Recognition of FlgB by a helical minibinder

FlgB is a rod protein of the bacterial flagellar basal body, here from Microbacteriaceae. Its site is largely helical, with exposed hydrophobic side chains among polar and charged ones.

Target sequence: MLDSVTMNAMHSALDGYAAAQTAISNNIANINTPGYHAQVVDFASALEKSVAAHSGQLPASAIAATTSMDPTRLNGNNVSLEQETLAEVTNGLKFQAASQAMSQQFSELRAAATVN

Starting binder, 93 residues: SRPLRRRLISLIDALKDANDDAIEAYRKRDADAYAEAVDRFGDAVDALEEFLAAHPEVLDVVRERFPEVTPESLRRDLRSTLALLQARARAMQ

Predicted starting complex, target first:
Amino acid sequence: MLDSVTMNAMHSALDGYAAAQTAISNNIANINTPGYHAQVVDFASALEKSVAAHSGQLPASAIAATTSMDPTRLNGNNVSLEQETLAEVTNGLKFQAASQAMSQQFSELRAAATVN
Amino acid sequence: SRPLRRRLISLIDALKDANDDAIEAYRKRDADAYAEAVDRFGDAVDALEEFLAAHPEVLDVVRERFPEVTPESLRRDLRSTLALLQARARAMQ
């Protein structure tokens, strides 16, 4: 249970969710900026592949923001406040779940040590 | 022995408490609290490494649940975790 792949994956997920929050915050701050395109962090597929390869680590490029190709409004901006707000709530819930999973790893090790 | 088991549990508690504090500090974007928690996690890793070097067989108490854990594998996992936490602390500054 407490192995390097699992620990790496938990930390990679927390890093990814933190990067996603930054991108979401920037998108919201630029809701009315002409020509601005929403920035997206989507690391889930890369993380699944990394875990399947017994690593759990992600390179910085895997959590880097990429530019959304969604259709733009007439001012060239493609940020949707509704989509960003939902993403922010969802991302926060995922960060909380990953944080709890990390803490559970230590709890399980402790429990094993306390069983007679 | 029971004293060694209690010491192991105490060190695991120190790791868990520091890790939990770091996660909460990160959620709050509190860079100072985060760095402080990471320092405590590192201290606990150092202490556990010294303890396991002196008493490697103490991990037998967890072997039924975690049959592949060794002092070496646990050290590697904790050092990797610490390195990630330290890098994050520097990025928050």

At the outset, the binder's first helix lies along the target from Phe95 to Val115. Several binder side chains surround target Phe106, and binder Asp13 forms a salt bridge with target Arg110. All structures and effects on binding described here are computed rather than measured. Each mutant is made from the baseline, the best design so far, and replaces it only by improving on it.

Against the target, tryptophan in place of Arg5 makes for a worse predicted binder. In the first helix, the arginine rests on target Ala113 and hydrogen-bonds to the backbone of Val115. Tryptophan lacks that flexible polar reach, but the mutant has no reliable pose to confirm this explanation.

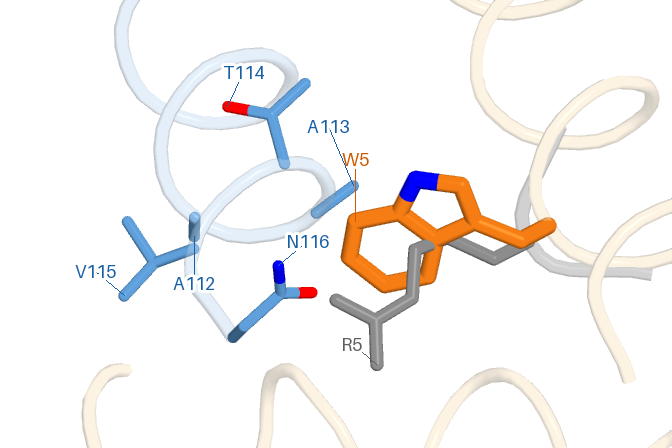
Tryptophan (orange) in place of Arg5 (gray), overlaid on the earlier pose beside target Ala112 to Asn116 (blue). Here and below, any dashes link polar atoms that lie close in one sampled model; the text goes by what most predictions agree on, which may be fewer bonds.

With glutamate in place of Pro3, histidine in place of Ala22 and leucine in place of Phe66, predicted binding stays about level. In the first helix, Glu3 finds no lasting partner and His22 grazes target Met102. The smaller loop residue Leu66 keeps target Leu109 and Ala112 but gives up Glu108.

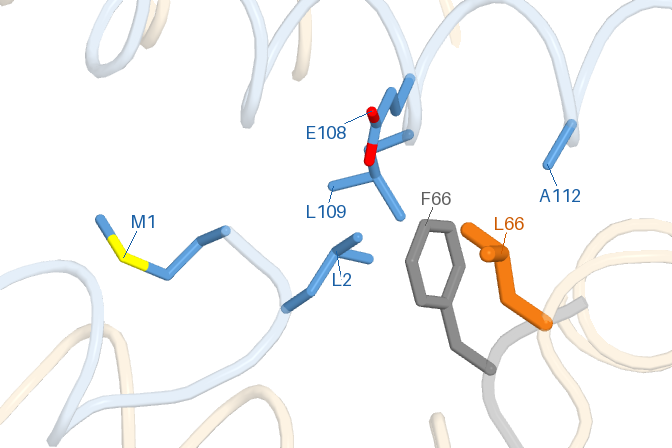
Leucine in place of Phe66, near target Glu108, Leu109 and Ala112.

Should the binder carry alanine in place of Arg2, its affinity is expected to hold roughly steady. Neither side chain engages the target from this tip of the first helix, and nearby binder Arg5 merely moves its hydrogen bond from target Val115 to Asn116.

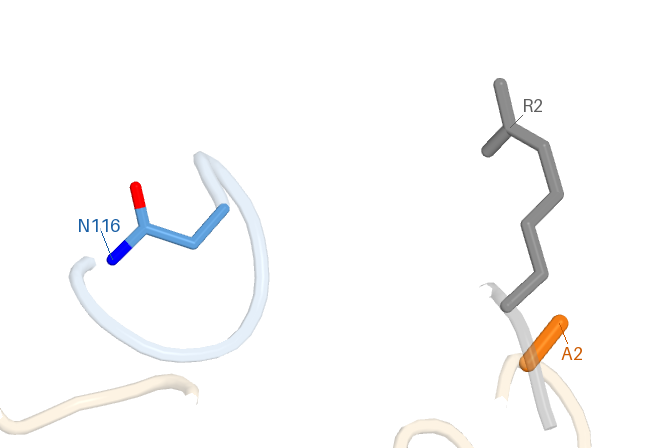
Alanine in place of Arg2, with target Asn116.

Once serine stands in place of Asp13, tyrosine in place of Phe41 and leucine in place of Arg88, the binder is predicted to bind more loosely. Ser13 reduces the salt bridge with target Arg110 to a hydrogen bond, and binder Lys16 now lies near that same positive charge. Tyr41 still meets target Phe106, while Leu88 gains target Gln21 and Phe95. Poorer charge pairing is a plausible cause, though it is not isolated.

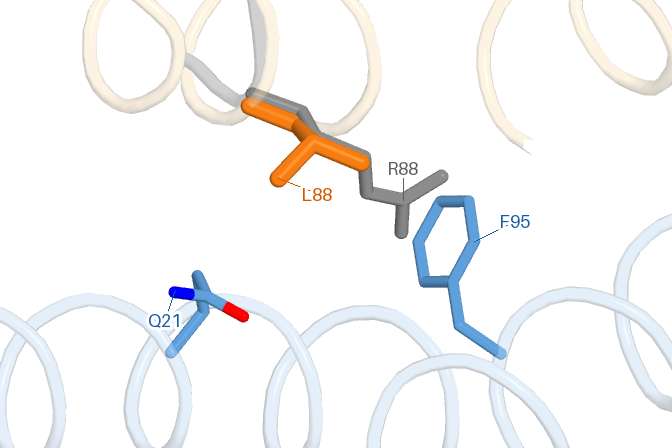
Leucine in place of Arg88 near target Gln21 and Phe95, with the old binder overlaid on the new pose.

Alanine in place of Arg88 makes for an essentially unchanged binder in the prediction. The arginine, in the fourth helix, has no steady partner here, and alanine's new contact with target Phe95 apparently adds little.

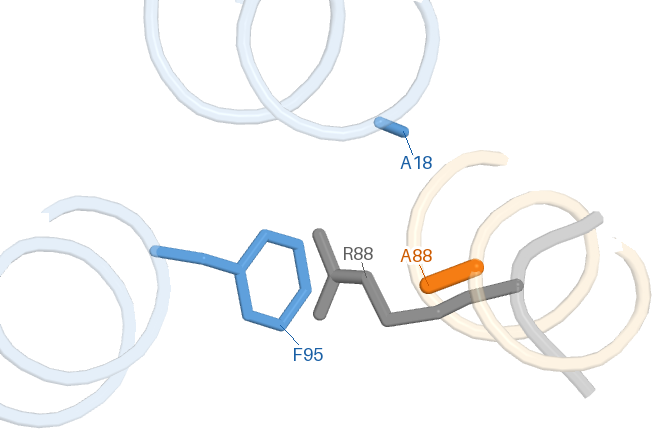
Alanine in place of Arg88 near target Ala18 and Phe95, with the old binder overlaid on the new pose.

With tyrosine in place of Ile12, predicted binding drops sharply. The isoleucine fits against target Leu109 and Arg110 from the first helix. A long aromatic side chain may be too large for that space, although the mutant cannot be placed with confidence.

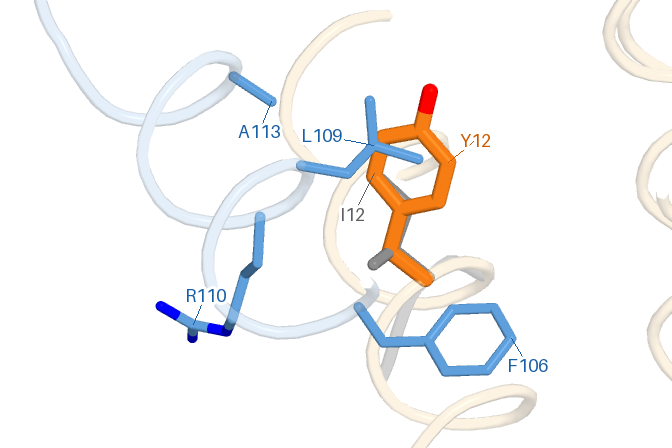
Tyrosine in place of Ile12, overlaid on the earlier pose near target Leu109 and Arg110.

Should the binder carry glycine in place of Val61, its predicted affinity rises. This third-helix position trades a contact with target Ala113 for a backbone hydrogen bond to target Asn116, while binder Leu8 takes up Ala113. Removing the side chain may let the end of the target chain settle closer. This mutant becomes the baseline.

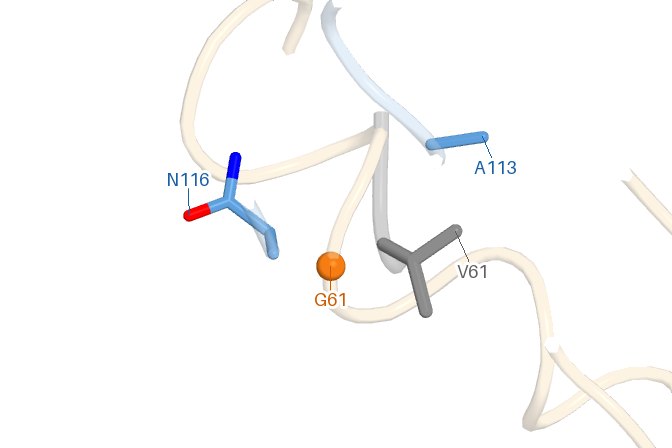
Glycine in place of Val61, beside target Ala113 and Asn116.

Once serine is put in place of Leu85, the modelled binder holds the target more loosely. Leucine leans on target His11 from the fourth helix, whereas serine scarcely reaches it, and binder Ile23 also loses target Leu14. The position seems to benefit from nonpolar bulk.

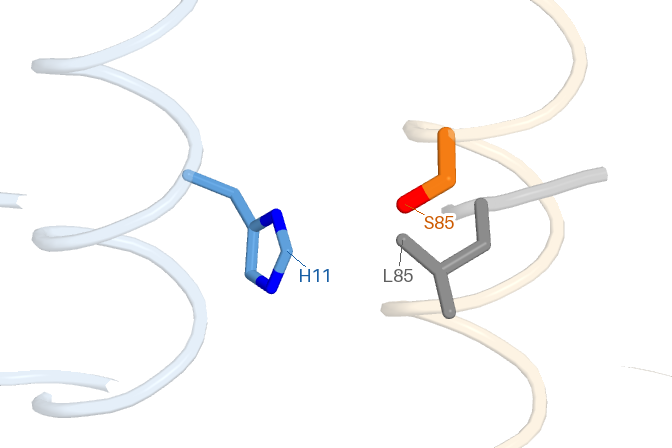
Serine in place of Leu85, beside target His11.

Against the target, tyrosine in place of Thr81 makes for a better predicted binder. The threonine, in the fourth helix, only brushes target Met7 and His11. Tyrosine lies against target Leu14 and Met102 and hydrogen-bonds to Ser99, a suitable match for a nonpolar ring with a polar tip. The pose also shifts, bringing binder Ile12 onto target Phe106, so the gain may not be wholly local. Tyr81 is carried forward.

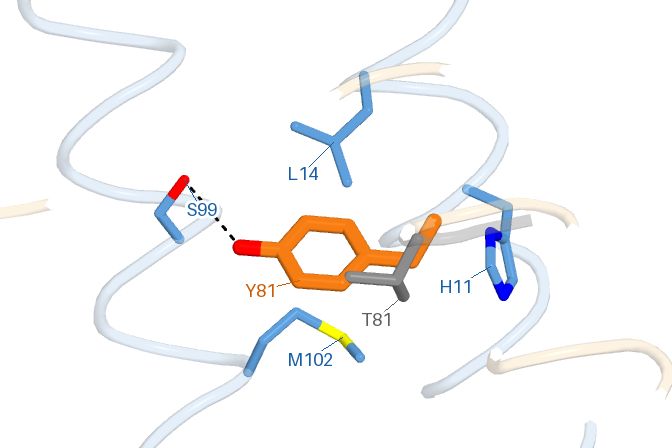
Tyrosine in place of Thr81 near target Leu14, Ser99 and Met102, with the old binder overlaid on the new pose.

With leucine in place of Ile23, computed binding stays about where it was. Both isomers cover target Ser99 and Gln100 from the first helix, and leucine's extra packing against target Gln96 brings no evident benefit.

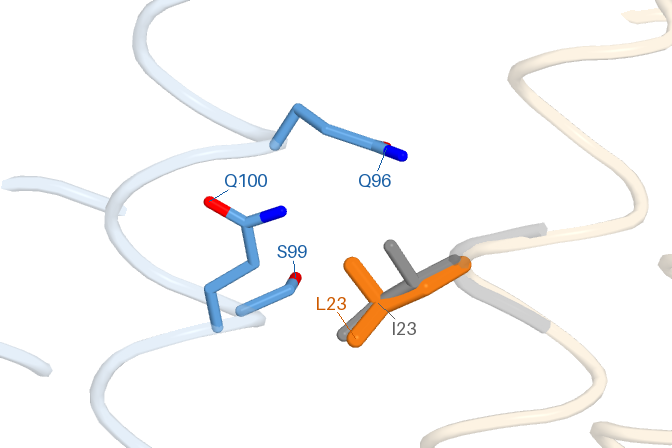
Leucine in place of Ile23, beside target Gln96, Ser99 and Gln100.

Should the binder carry threonine in place of Arg27, isoleucine in place of Glu68 and alanine in place of Arg88, its predicted affinity falls steeply. Thr27 gains a hydrogen bond to target Gln96, while loop residue 68 exchanges one to target Ser4 for packing against Leu2 and Asp3. In this baseline Arg88 hydrogen-bonds to target Gly92 and Gln96, which the alanine side chain cannot do. A formerly harmless mutation may thus have become costly, but the other two could also be responsible.

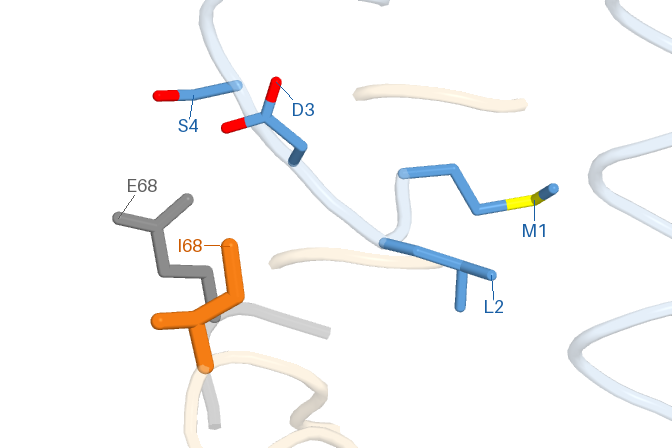
Isoleucine in place of Glu68, beside target Met1 to Ser4.

Once phenylalanine stands in place of Arg88, the binder is predicted to bind more tightly. The arginine's hydrogen bonds go, but the ring spreads across target Gln21, Asn91, Gly92 and Phe95, and binder Tyr26 and Tyr34 also close on Phe95. Broad packing, beyond what alanine or leucine reached, probably repays the loss. Phe88 joins the baseline.

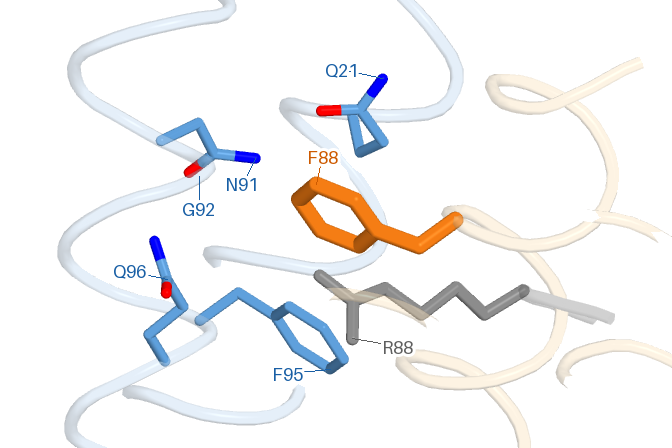
Phenylalanine in place of Arg88, among target Gln21, Asn91, Gly92 and Phe95.

Arginine in place of Ala87 makes for a far worse predicted binder. This fourth-helix position moves from target Gln21 to Ala18, and binder Tyr34, Arg76 and Ser80 lose their packing against target Phe95, His11 and Leu14, respectively. The long, charged side chain seems to unseat its neighbours.

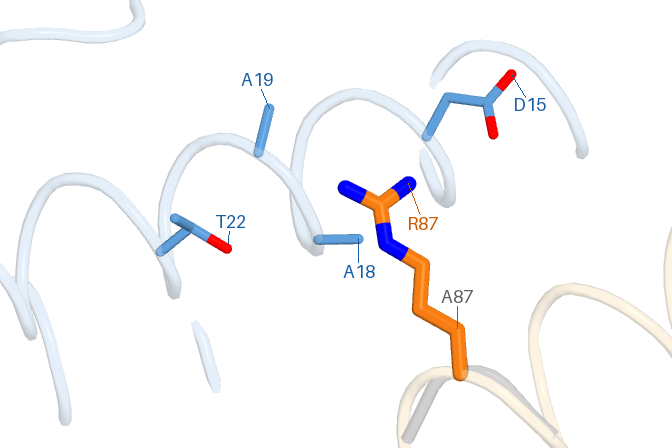
Arginine in place of Ala87 near target Asp15, Ala18 and Thr22, with the old binder overlaid on the new pose.

With histidine in place of Arg5, isoleucine in place of Pro67 and lysine in place of Ser80, predicted binding goes down. His5 touches target Asn116 but lacks the arginine's hold on Ala113 and the Thr114 backbone. Lys80 meets target His11, giving up the serine's contact with Leu14 and hydrogen bond to Asp15. Either loss could matter, while loop position 67 has no steady contact before or after.

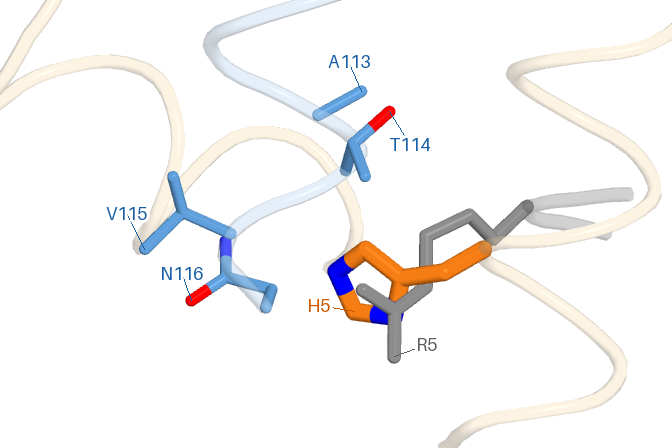
Histidine in place of Arg5, beside target Ala113 to Asn116.

Should the binder carry lysine in place of Arg76, its affinity is expected to fall greatly. Both residues bring a positive charge to the fourth helix and lie against target His11, though the hydrogen bond to it now comes from the binder's backbone. So small a change in contacts does not explain the size of the loss.

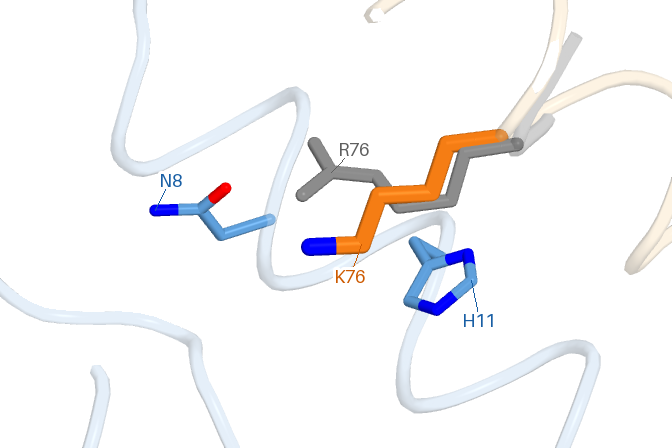
Lysine in place of Arg76, near target Asn8 and His11.

Once threonine returns in place of Tyr81, the modelled binder holds more loosely. The short, branched side chain only skims target Leu14 and Met102 and leaves Ser99, consistent with the earlier gain from tyrosine.

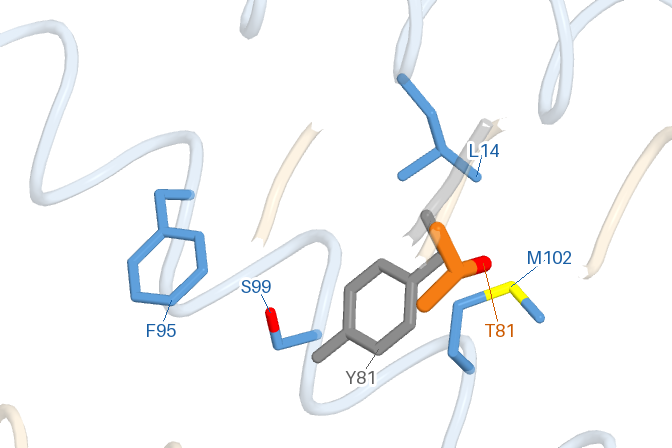
Threonine in place of Tyr81, near target Leu14, Ser99 and Met102.

Against the target, asparagine in place of Tyr81 makes for a binder predicted to be about as good. It loses target Leu14 and Ser99 but, unlike threonine, stays packed against Met102. Reaching that methionine may therefore matter more than having a ring. The baseline keeps tyrosine.

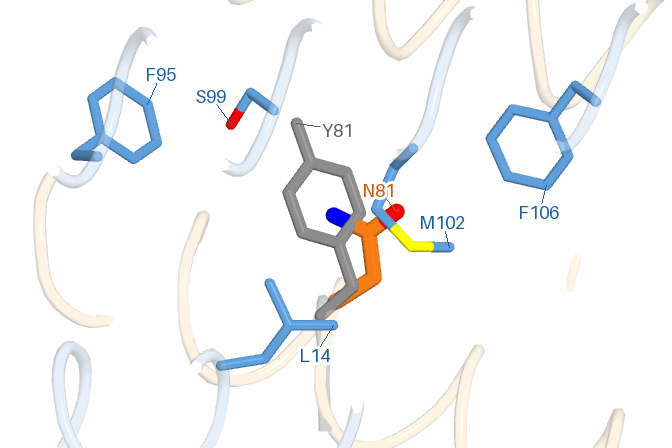
Asparagine in place of Tyr81, near target Leu14, Ser99 and Met102.

With tryptophan in place of Leu84, predicted binding goes far down. This fourth-helix position keeps target Tyr17, Ala18 and Phe95 and adds Leu14, Lys94 and Ala98. However, binder Ser80 parts from target Leu14, and binder Phe88 from target Gly92, suggesting that the large ring crowds the interface.

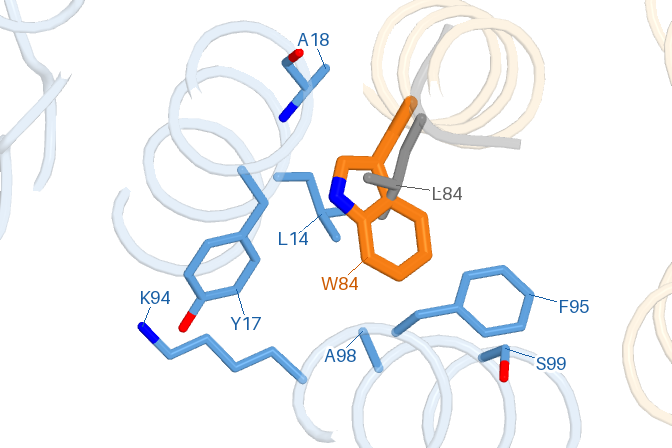
Tryptophan in place of Leu84, among target Leu14, Tyr17, Ala18 and Phe95.

Should the binder carry leucine in place of Tyr26, phenylalanine in place of Tyr34 and alanine in place of Leu84, its predicted affinity rises. Leu26 preserves the first helix's contacts with target Phe95 and Gln96, while Phe34, in the second, only grazes Phe95. Ala84 touches target Leu14 alone, and binder Tyr81 regains its hydrogen bond to target Ser99. Less crowding at position 84 would fit the tryptophan result, but no single mutation can be credited. All three are kept.

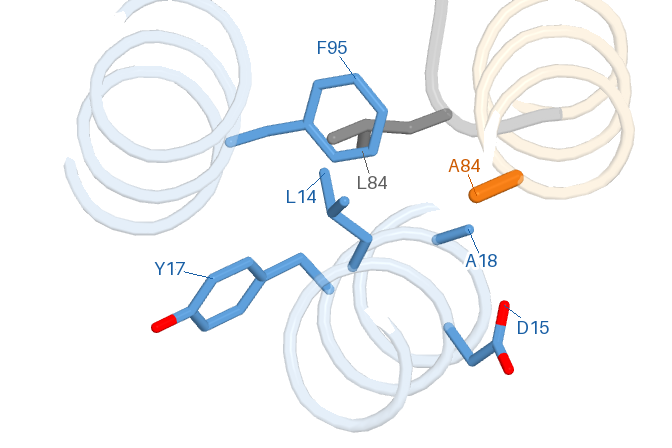
Alanine in place of Leu84, near target Leu14, Tyr17, Ala18 and Phe95.

This last mutant is the best design overall, differing from the start by Leu26, Phe34, Gly61, Tyr81, Ala84 and Phe88. It is predicted to bind far better than the starting binder, and its interface is modelled with confidence.

Final sequence: SRPLRRRLISLIDALKDANDDAIEALRKRDADAFAEAVDRFGDAVDALEEFLAAHPEVLDGVRERFPEVTPESLRRDLRSYLAALQAFARAMQ

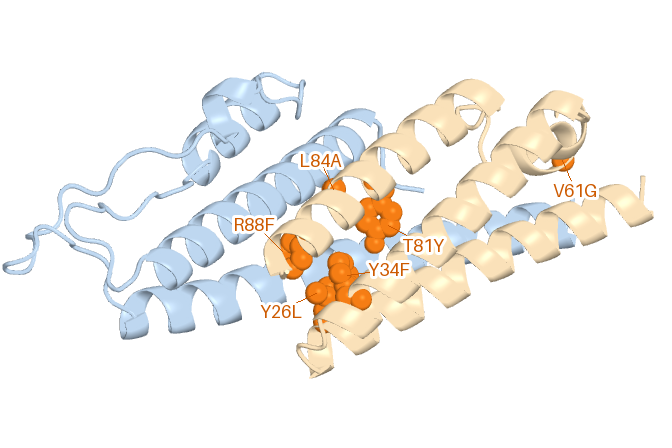
The final complex, with the target pale blue, the binder pale orange and the mutated side chains as orange spheres.

The predictions favor a binder that grips FlgB chiefly with its first and fourth helices. On the first, they favor keeping Arg5 near target Ala113, aliphatic Ile9 and Ile12 along target Leu109 to Thr114, and acidic Asp13 opposite target Arg110. Binder Phe41 and Leu78 help enclose target Phe106, and glycine at binder position 61 suits the end of the target chain.

On the fourth helix, they favor arginine at 76, a side chain at 81 that reaches target Met102, leucine at 85 and an aromatic ring at 88 against target Phe95, with small residues at 87 and probably 84. They disfavor large aromatics at binder positions 5, 12 and 84, lysine at 76, threonine at 81, serine at 85 and arginine at 87.